Scientist: How does a binder grip a surface where exposed hydrophobic side chains sit among charged ones, which are costly to bury without a partner? That is the problem on this pentapeptide repeat protein from Aquificota.

The target sequence is MDILRKEDVERMIKEGVSLKDIDLTFAELDGIDFSGVDLSGASLTGAEIRNANFEGANLEGAFIADADLSGCNFRNANLSRAVLQRVHLRNANFENANMFKVQLMVCDASGANFKGADMRQSRLEKTRFRRAIMDKAIITHSNLRATDFQEASFIGTNISFSDLRKAQLQRAWFENIKAEEVLLYGKAPWIEGSKAKLDLDQIKAPNWDD

The starting design, a 67-residue helical minibinder, is NTELEIVKASKEFLRSEEFIDFSSKFVKEQREKGDYSAAFAMIRITKILHNVLDRLEDELEEEEEDD

Backbone model:
Amino acid sequence: MDILRKEDVERMIKEGVSLKDIDLTFAELDGIDFSGVDLSGASLTGAEIRNANFEGANLEGAFIADADLSGCNFRNANLSRAVLQRVHLRNANFENANMFKVQLMVCDASGANFKGADMRQSRLEKTRFRRAIMDKAIITHSNLRATDFQEASFIGTNISFSDLRKAQLQRAWFENIKAEEVLLYGKAPWIEGSKAKLDLDQIKAPNWDD
Amino acid sequence: NTELEIVKASKEFLRSEEFIDFSSKFVKEQREKGDYSAAFAMIRITKILHNVLDRLEDELEEEEEDD
């Protein structure tokens, strides 16, 4: 199987060729315009797709491992049930994306924007969300164990019924958060239904083997 | 329900550090040898397993709800 070239993929898009289940493993596709494209079931493993446009794309059930998607635009994309493992997503935009049941594990999403994203029933463990915007995201019934949310924003965010044990929340901003039945070690760093700044450096999480 | 328990355990294995490290190492080794066929095959099989187990879990949980 040959590695698909960017020009060939762009030609497929222009000609209306289906990209469902396409194998883009190891492809170099920086800057490609996938807006509105149906990439459901695609494999993007090992691919370099920096600063690409996935706005409104369908990535349902896609498998993405060991890839670089930094700076990509996933605004309004469908990433439901997608599996992302060891993916670089720095400064990516997931605003209003459908990420229902997404697995986003051991990723670097520092500086990424998840405003309004649907992340219910997700598995996000061990992912870096440092300085990420989680505002108005719905992250209920989700596994957030050992995440790095340092300096992240949680304005109007719903994290109810989620597991935050071992998460790093230092200097995170919490405002109007909904946080019913959240699992964490020690005292919750937020005040439900209120506007409060909390300095979380004084809240120690136990060291746990994972 | 034993079938549901096996499905959940299987999904947990696919998410484990042990499996992720094994599969990533396998893919890298085959790519370095120039055996892209083997690398592609591992990735495809892993993707299929994730998708099938996810769908099967949904079906089995739905059956439990429909009693």

Colleague: All the structures and binding effects we discuss are computed, not measured. The binder's first helix lies by target Met105 and Arg123, its second runs past Arg86 toward Phe26, and its third crosses Phe63.

Scientist: What happens with Lys25Asp and Tyr36Leu in the binder?

Colleague: Predicted binding is much stronger, making this the best design so far. On the third helix, Tyr36 rests against target Ile3, whereas Leu36 also reaches Phe26 and may fit that hydrophobic corner better. Position 25 has no steady contact either way, but the paired replacements share the credit.

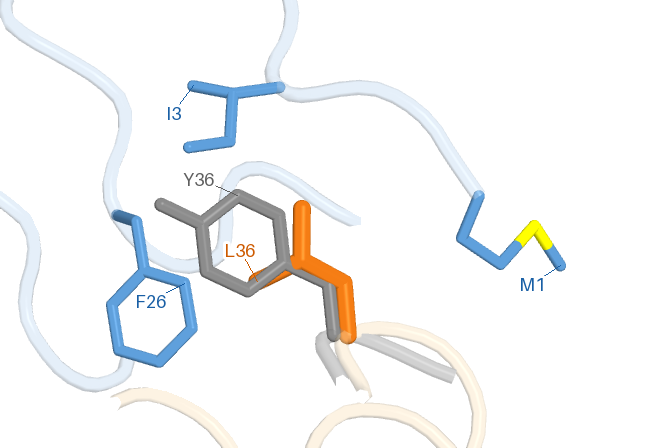
Tyr36Leu near target Met1, Ile3 and Phe26, with the old side chain gray, the new one orange and target residues blue. Throughout, dashed lines are the polar contacts of just the one model drawn; the text follows the consensus of the predictions, so the two can differ.

Scientist: Keeping both, what about Glu12Ser with Ile43Glu?

Colleague: That variant scores below the best design so far. Position 12 loses its salt bridge to target Arg123. Glu43 hydrogen-bonds to target Thr45 but gives up isoleucine's contacts with Thr25 and Phe63. The lost bridge or a partly buried carboxylate could be responsible.

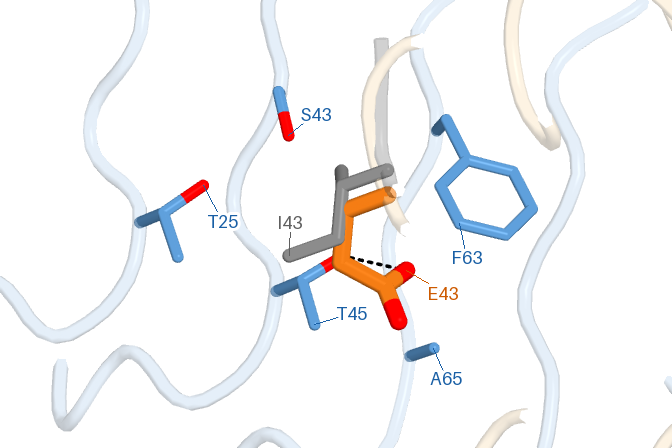
Ile43Glu near target Thr25, Thr45 and Phe63.

Scientist: And Leu36Phe with Asp54Asn?

Colleague: The pair is predicted to be severely damaging, and the binder cannot be placed reliably. Asparagine lacks the charge that pairs Asp54 with target Arg81, and phenylalanine may crowd leucine's corner, but neither explanation is isolated.

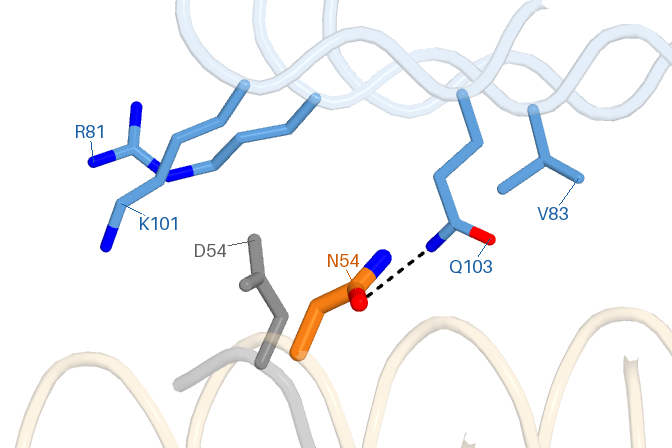
Asp54Asn near target Arg81 and Lys101.

Scientist: How about Ser24Gly and Arg31Tyr, on the second helix?

Colleague: Predicted binding is weaker. Gly24 loses serine's hydrogen bond to target Asp66, while Tyr31 lies against Phe26 as arginine does. Binder Asp25 gains a salt bridge to target Arg86, and His50 a hydrogen bond to Gln85, so the contacts don't readily explain the decline.

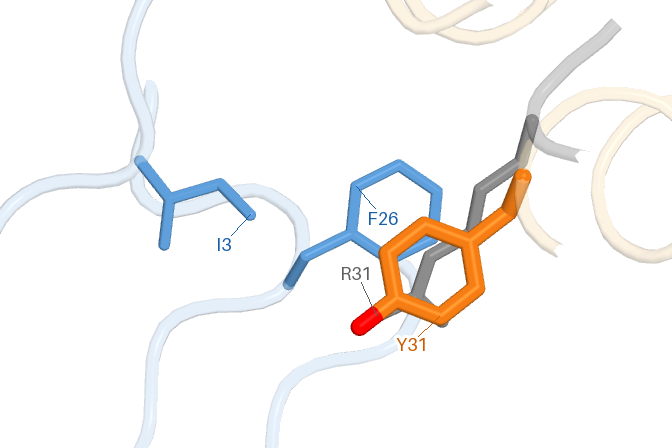
Arg31Tyr near target Ile3 and Phe26.

Scientist: What do Asp21Ser and Lys47Ile do?

Colleague: They score far below the best design so far, with no trustworthy bound arrangement. Binder Asp21 normally pairs with target Arg86, and Lys47 lies across Phe63 while hydrogen-bonding to the Gly41 backbone. Serine cannot form that salt bridge, nor can isoleucine's side chain donate that bond. Either loss might matter.

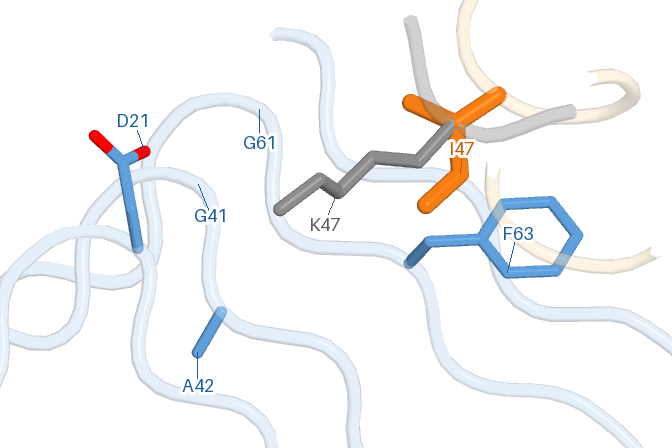
Lys47Ile near target Gly41 and Phe63.

Scientist: Suppose the replacements are Arg15Ala and Arg31Lys.

Colleague: These are predicted to be advantageous, and both carry forward. On the first helix, Arg15 touches target Gln103, Met105 and Arg123, bringing positive charges together. Ala15 keeps only the Met105 contact, plausibly relieving repulsion. Lys31 stays against target Phe26, and binder Glu17 now meets Lys126.

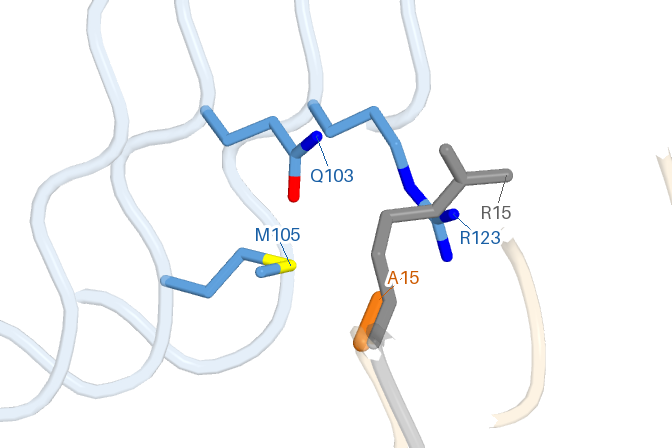
Arg15Ala near target Gln103, Met105 and Arg123.

Scientist: And Ile43Ser alone?

Colleague: Predicted binding is stronger, so Ser43 joins the best design so far. It gives up contact with target Thr25 and Phe63 but hydrogen-bonds to Thr45. Glutamate makes such a bond too, in a variant that scores lower, so serine's advantage may lie in being small and neutral as well as polar.

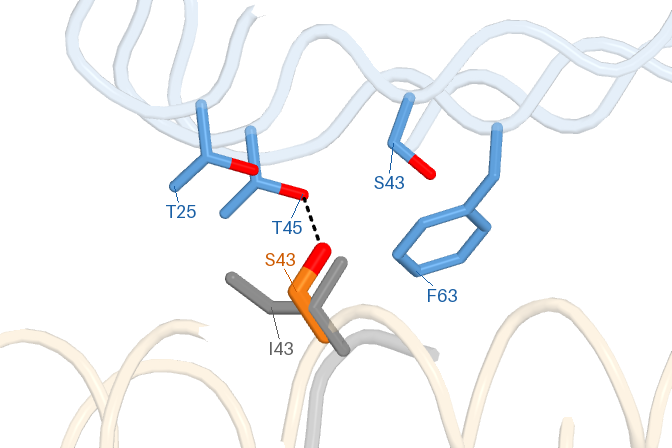
Ile43Ser near target Thr25, Thr45 and Phe63.

Scientist: What about Ala15Tyr, Ser43Tyr and Asp54Tyr together?

Colleague: The predicted damage is large, and the complex becomes too uncertain to assign contacts. Bulky rings replace small residues facing target Met105 and Thr45, and remove the charge that pairs with Arg81. Crowding and lost pairing are both plausible.

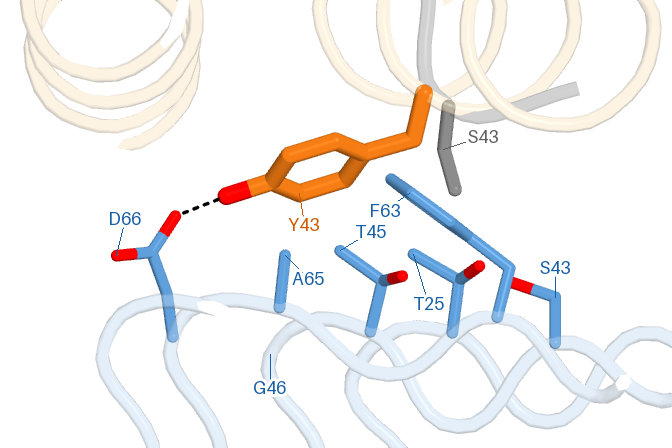
Binder Ser43Tyr near target Thr25, Thr45 and Phe63.

Scientist: How does Leu49Met fare?

Colleague: It is predicted to be tolerated, without gain, so leucine stays. Neither side chain at this third-helix position keeps steady contact with the target.

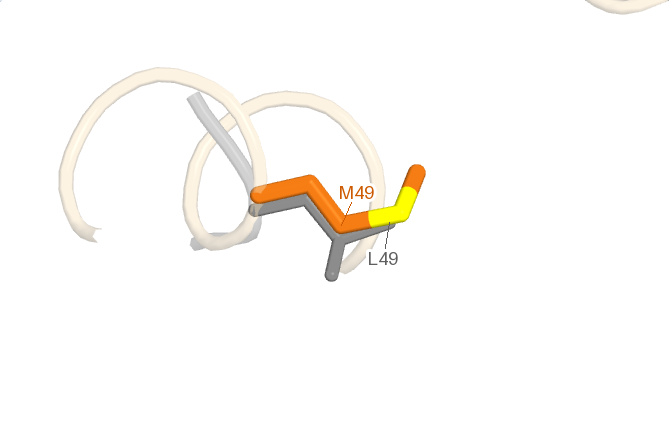
Leu49Met, with no target residue close enough to draw.

Scientist: And Lys31Arg?

Colleague: Predicted binding is essentially unchanged, and lysine stays. Both long side chains rest on target Phe26, and binder Asn51 picks up a hydrogen bond to the Gly61 backbone without evident benefit. This suggests that Arg15Ala supplies the earlier pair's gain.

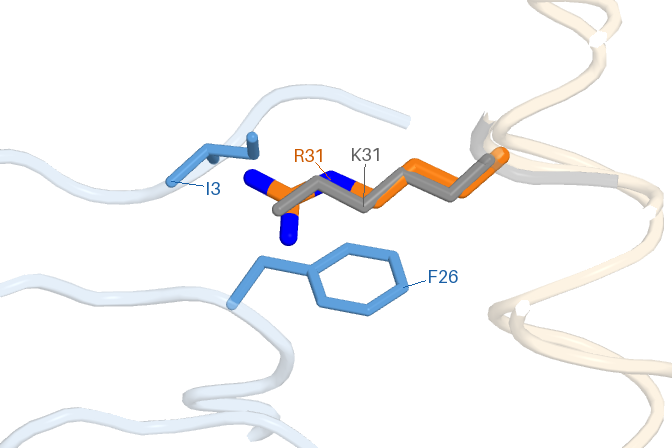
Lys31Arg near target Ile3 and Phe26.

Scientist: What comes of Ile20Trp with Phe40Ile?

Colleague: Predicted binding is much weaker. On the second helix, Trp20 keeps target Gln85 but trades Arg86 for Phe63 and Ala65. On the third, Ile40 retains Met1 and Thr25 but loses phenylalanine's reach to Asp23 and Phe26. Binder Glu17 also leaves target Lys126. The changed shapes may disturb how the helices sit.

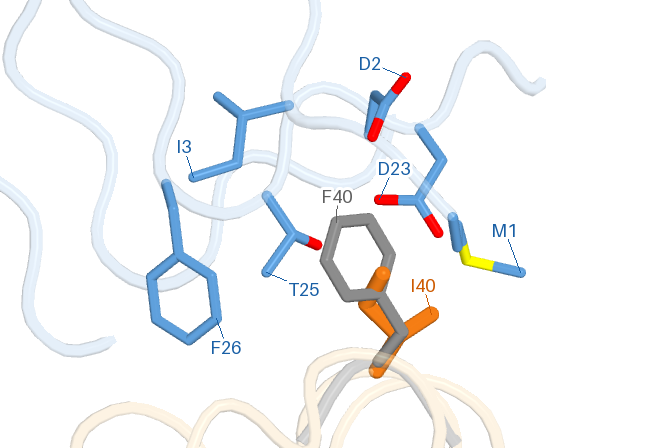
Phe40Ile near target Met1, Asp23, Thr25 and Phe26.

Scientist: And Ala15Val, Lys31Phe and Leu36Met?

Colleague: That variant scores far below the best design so far. Val15 still touches target Met105, Phe31 touches Phe26, and Met36 touches Ile3 and Phe26. The partners are unchanged, so contacts leave the drop unexplained.

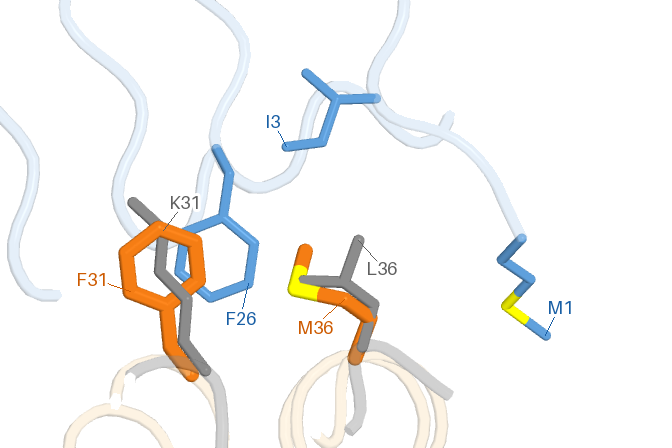
Leu36Met and Lys31Phe near target Ile3 and Phe26.

Scientist: What about Glu12Asp, Asp21His and Ser24Gly?

Colleague: Together they are predicted to be advantageous, and all carry forward. Asp12 preserves the salt bridge to target Arg123. His21 hydrogen-bonds to Arg86, while binder Asp25 takes over the salt bridge there and Ile20 gains Met105. Gly24 only grazes target Asp66 and Arg86, losing serine's hydrogen bond. It may make room for Asp25, whose bridge appears in both glycine variants, but their opposite outcomes prevent crediting glycine alone.

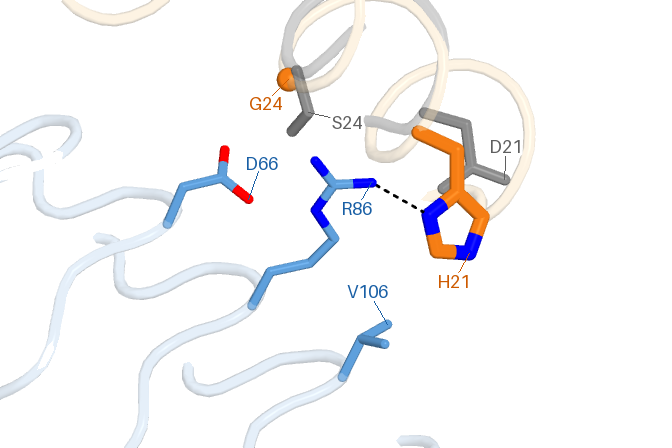
Ser24Gly and Asp21His near target Asp66 and Arg86.

Scientist: How do Leu14Ile, Ser37Lys and Phe40Lys compare?

Colleague: They score about level with the best design so far and aren't kept. Position 14 only brushes target Gln85 either way, while Lys37 makes fuller contact with Met1. Lys40 loses target Met1 and Phe26 but forms a salt bridge to Asp23 and a hydrogen bond to the Asp2 backbone, perhaps an even exchange.

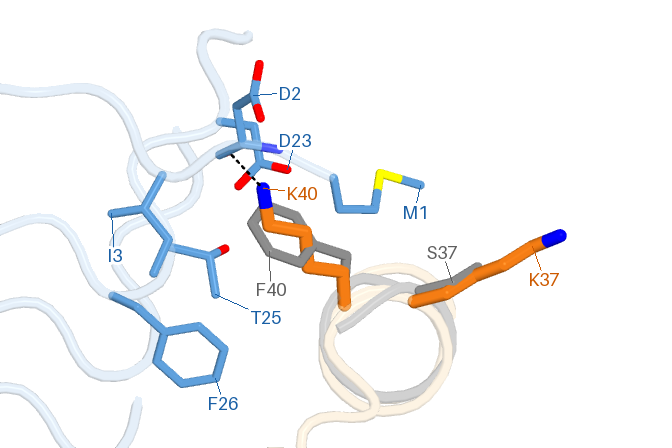
Phe40Lys and Ser37Lys near target Met1, Asp2 and Asp23.

Scientist: And Lys28Leu with Ser37Lys and Phe40Lys?

Colleague: The combination is predicted to be tolerated, with no gain to keep. Leu28, on the second helix, still touches target Asp66, losing both the salt bridge to it and a like-charge approach to Arg86. Those effects may cancel. Lys40 makes the same polar contacts, while Lys37 finds no steady partner.

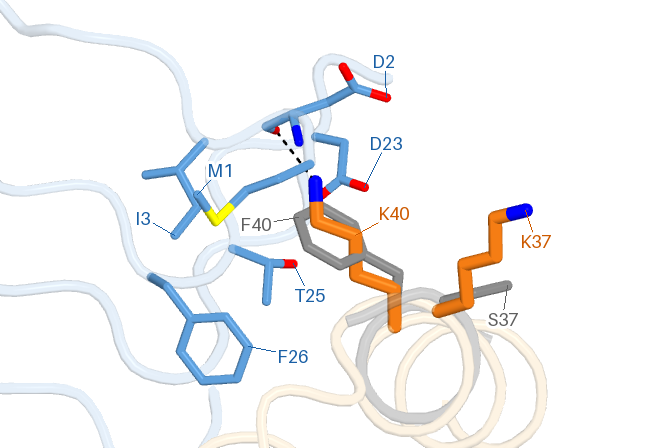
Phe40Lys and Ser37Lys near target Asp2, Asp23 and Thr25.

Scientist: What about just Lys28Leu and Phe40Lys?

Colleague: Predicted binding again holds about level, so neither is adopted. Both repeat their contacts, though binder His50 slips off target Phe63. Lys37 seems to contribute little.

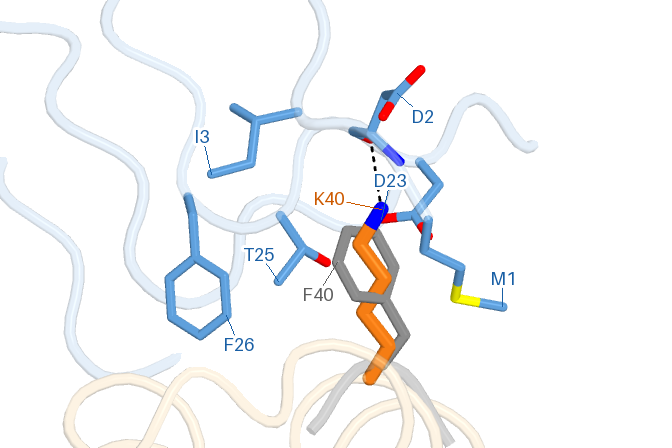
Phe40Lys near target Asp2, Asp23 and Phe26.

Scientist: Which design is best overall?

Colleague: The one carrying Glu12Asp, Arg15Ala, Asp21His, Ser24Gly, Lys25Asp, Arg31Lys, Tyr36Leu and Ile43Ser. Its predicted binding is much stronger than the starting design's, and its interface is modelled with confidence.

Its sequence is NTELEIVKASKDFLASEEFIHFSGDFVKEQKEKGDLSAAFAMSRITKILHNVLDRLEDELEEEEEDD

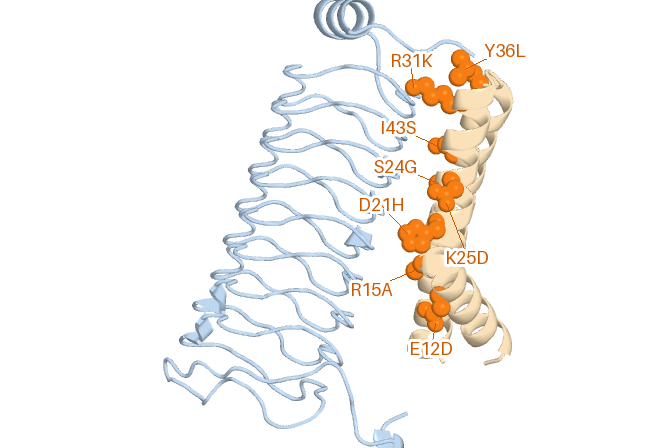
The whole final complex, with the target pale blue, the binder pale orange and side chains that differ from the start as orange spheres.

Scientist: So what does this target want from a binder?

Colleague: The predictions favor acidic residues facing its positive charges: binder Asp12 at Arg123, Glu17 at Lys126, Asp25 with His21 at Arg86, and Asp54 and Asp58 around Arg81 and Lys101. Around target Phe26, they favor Val27, Leu36, Ala39 and lysine or arginine at 31. Position 40 accepts phenylalanine for packing or lysine for pairing with target Asp23. Binder Thr46, Lys47 and His50 cover target Phe63, and Ile20 lies across Gln85, Arg86 and Met105. Small residues suit positions 15 and 43, with alanine against target Met105 and serine bonding to Thr45.

The predictions argue against a positive charge beside target Arg123. They also caution against removing the charge at binder positions 12, 47 or 54, or adding aromatic rings at 15, 20, 31, 36 or 43, though that evidence comes from combined replacements.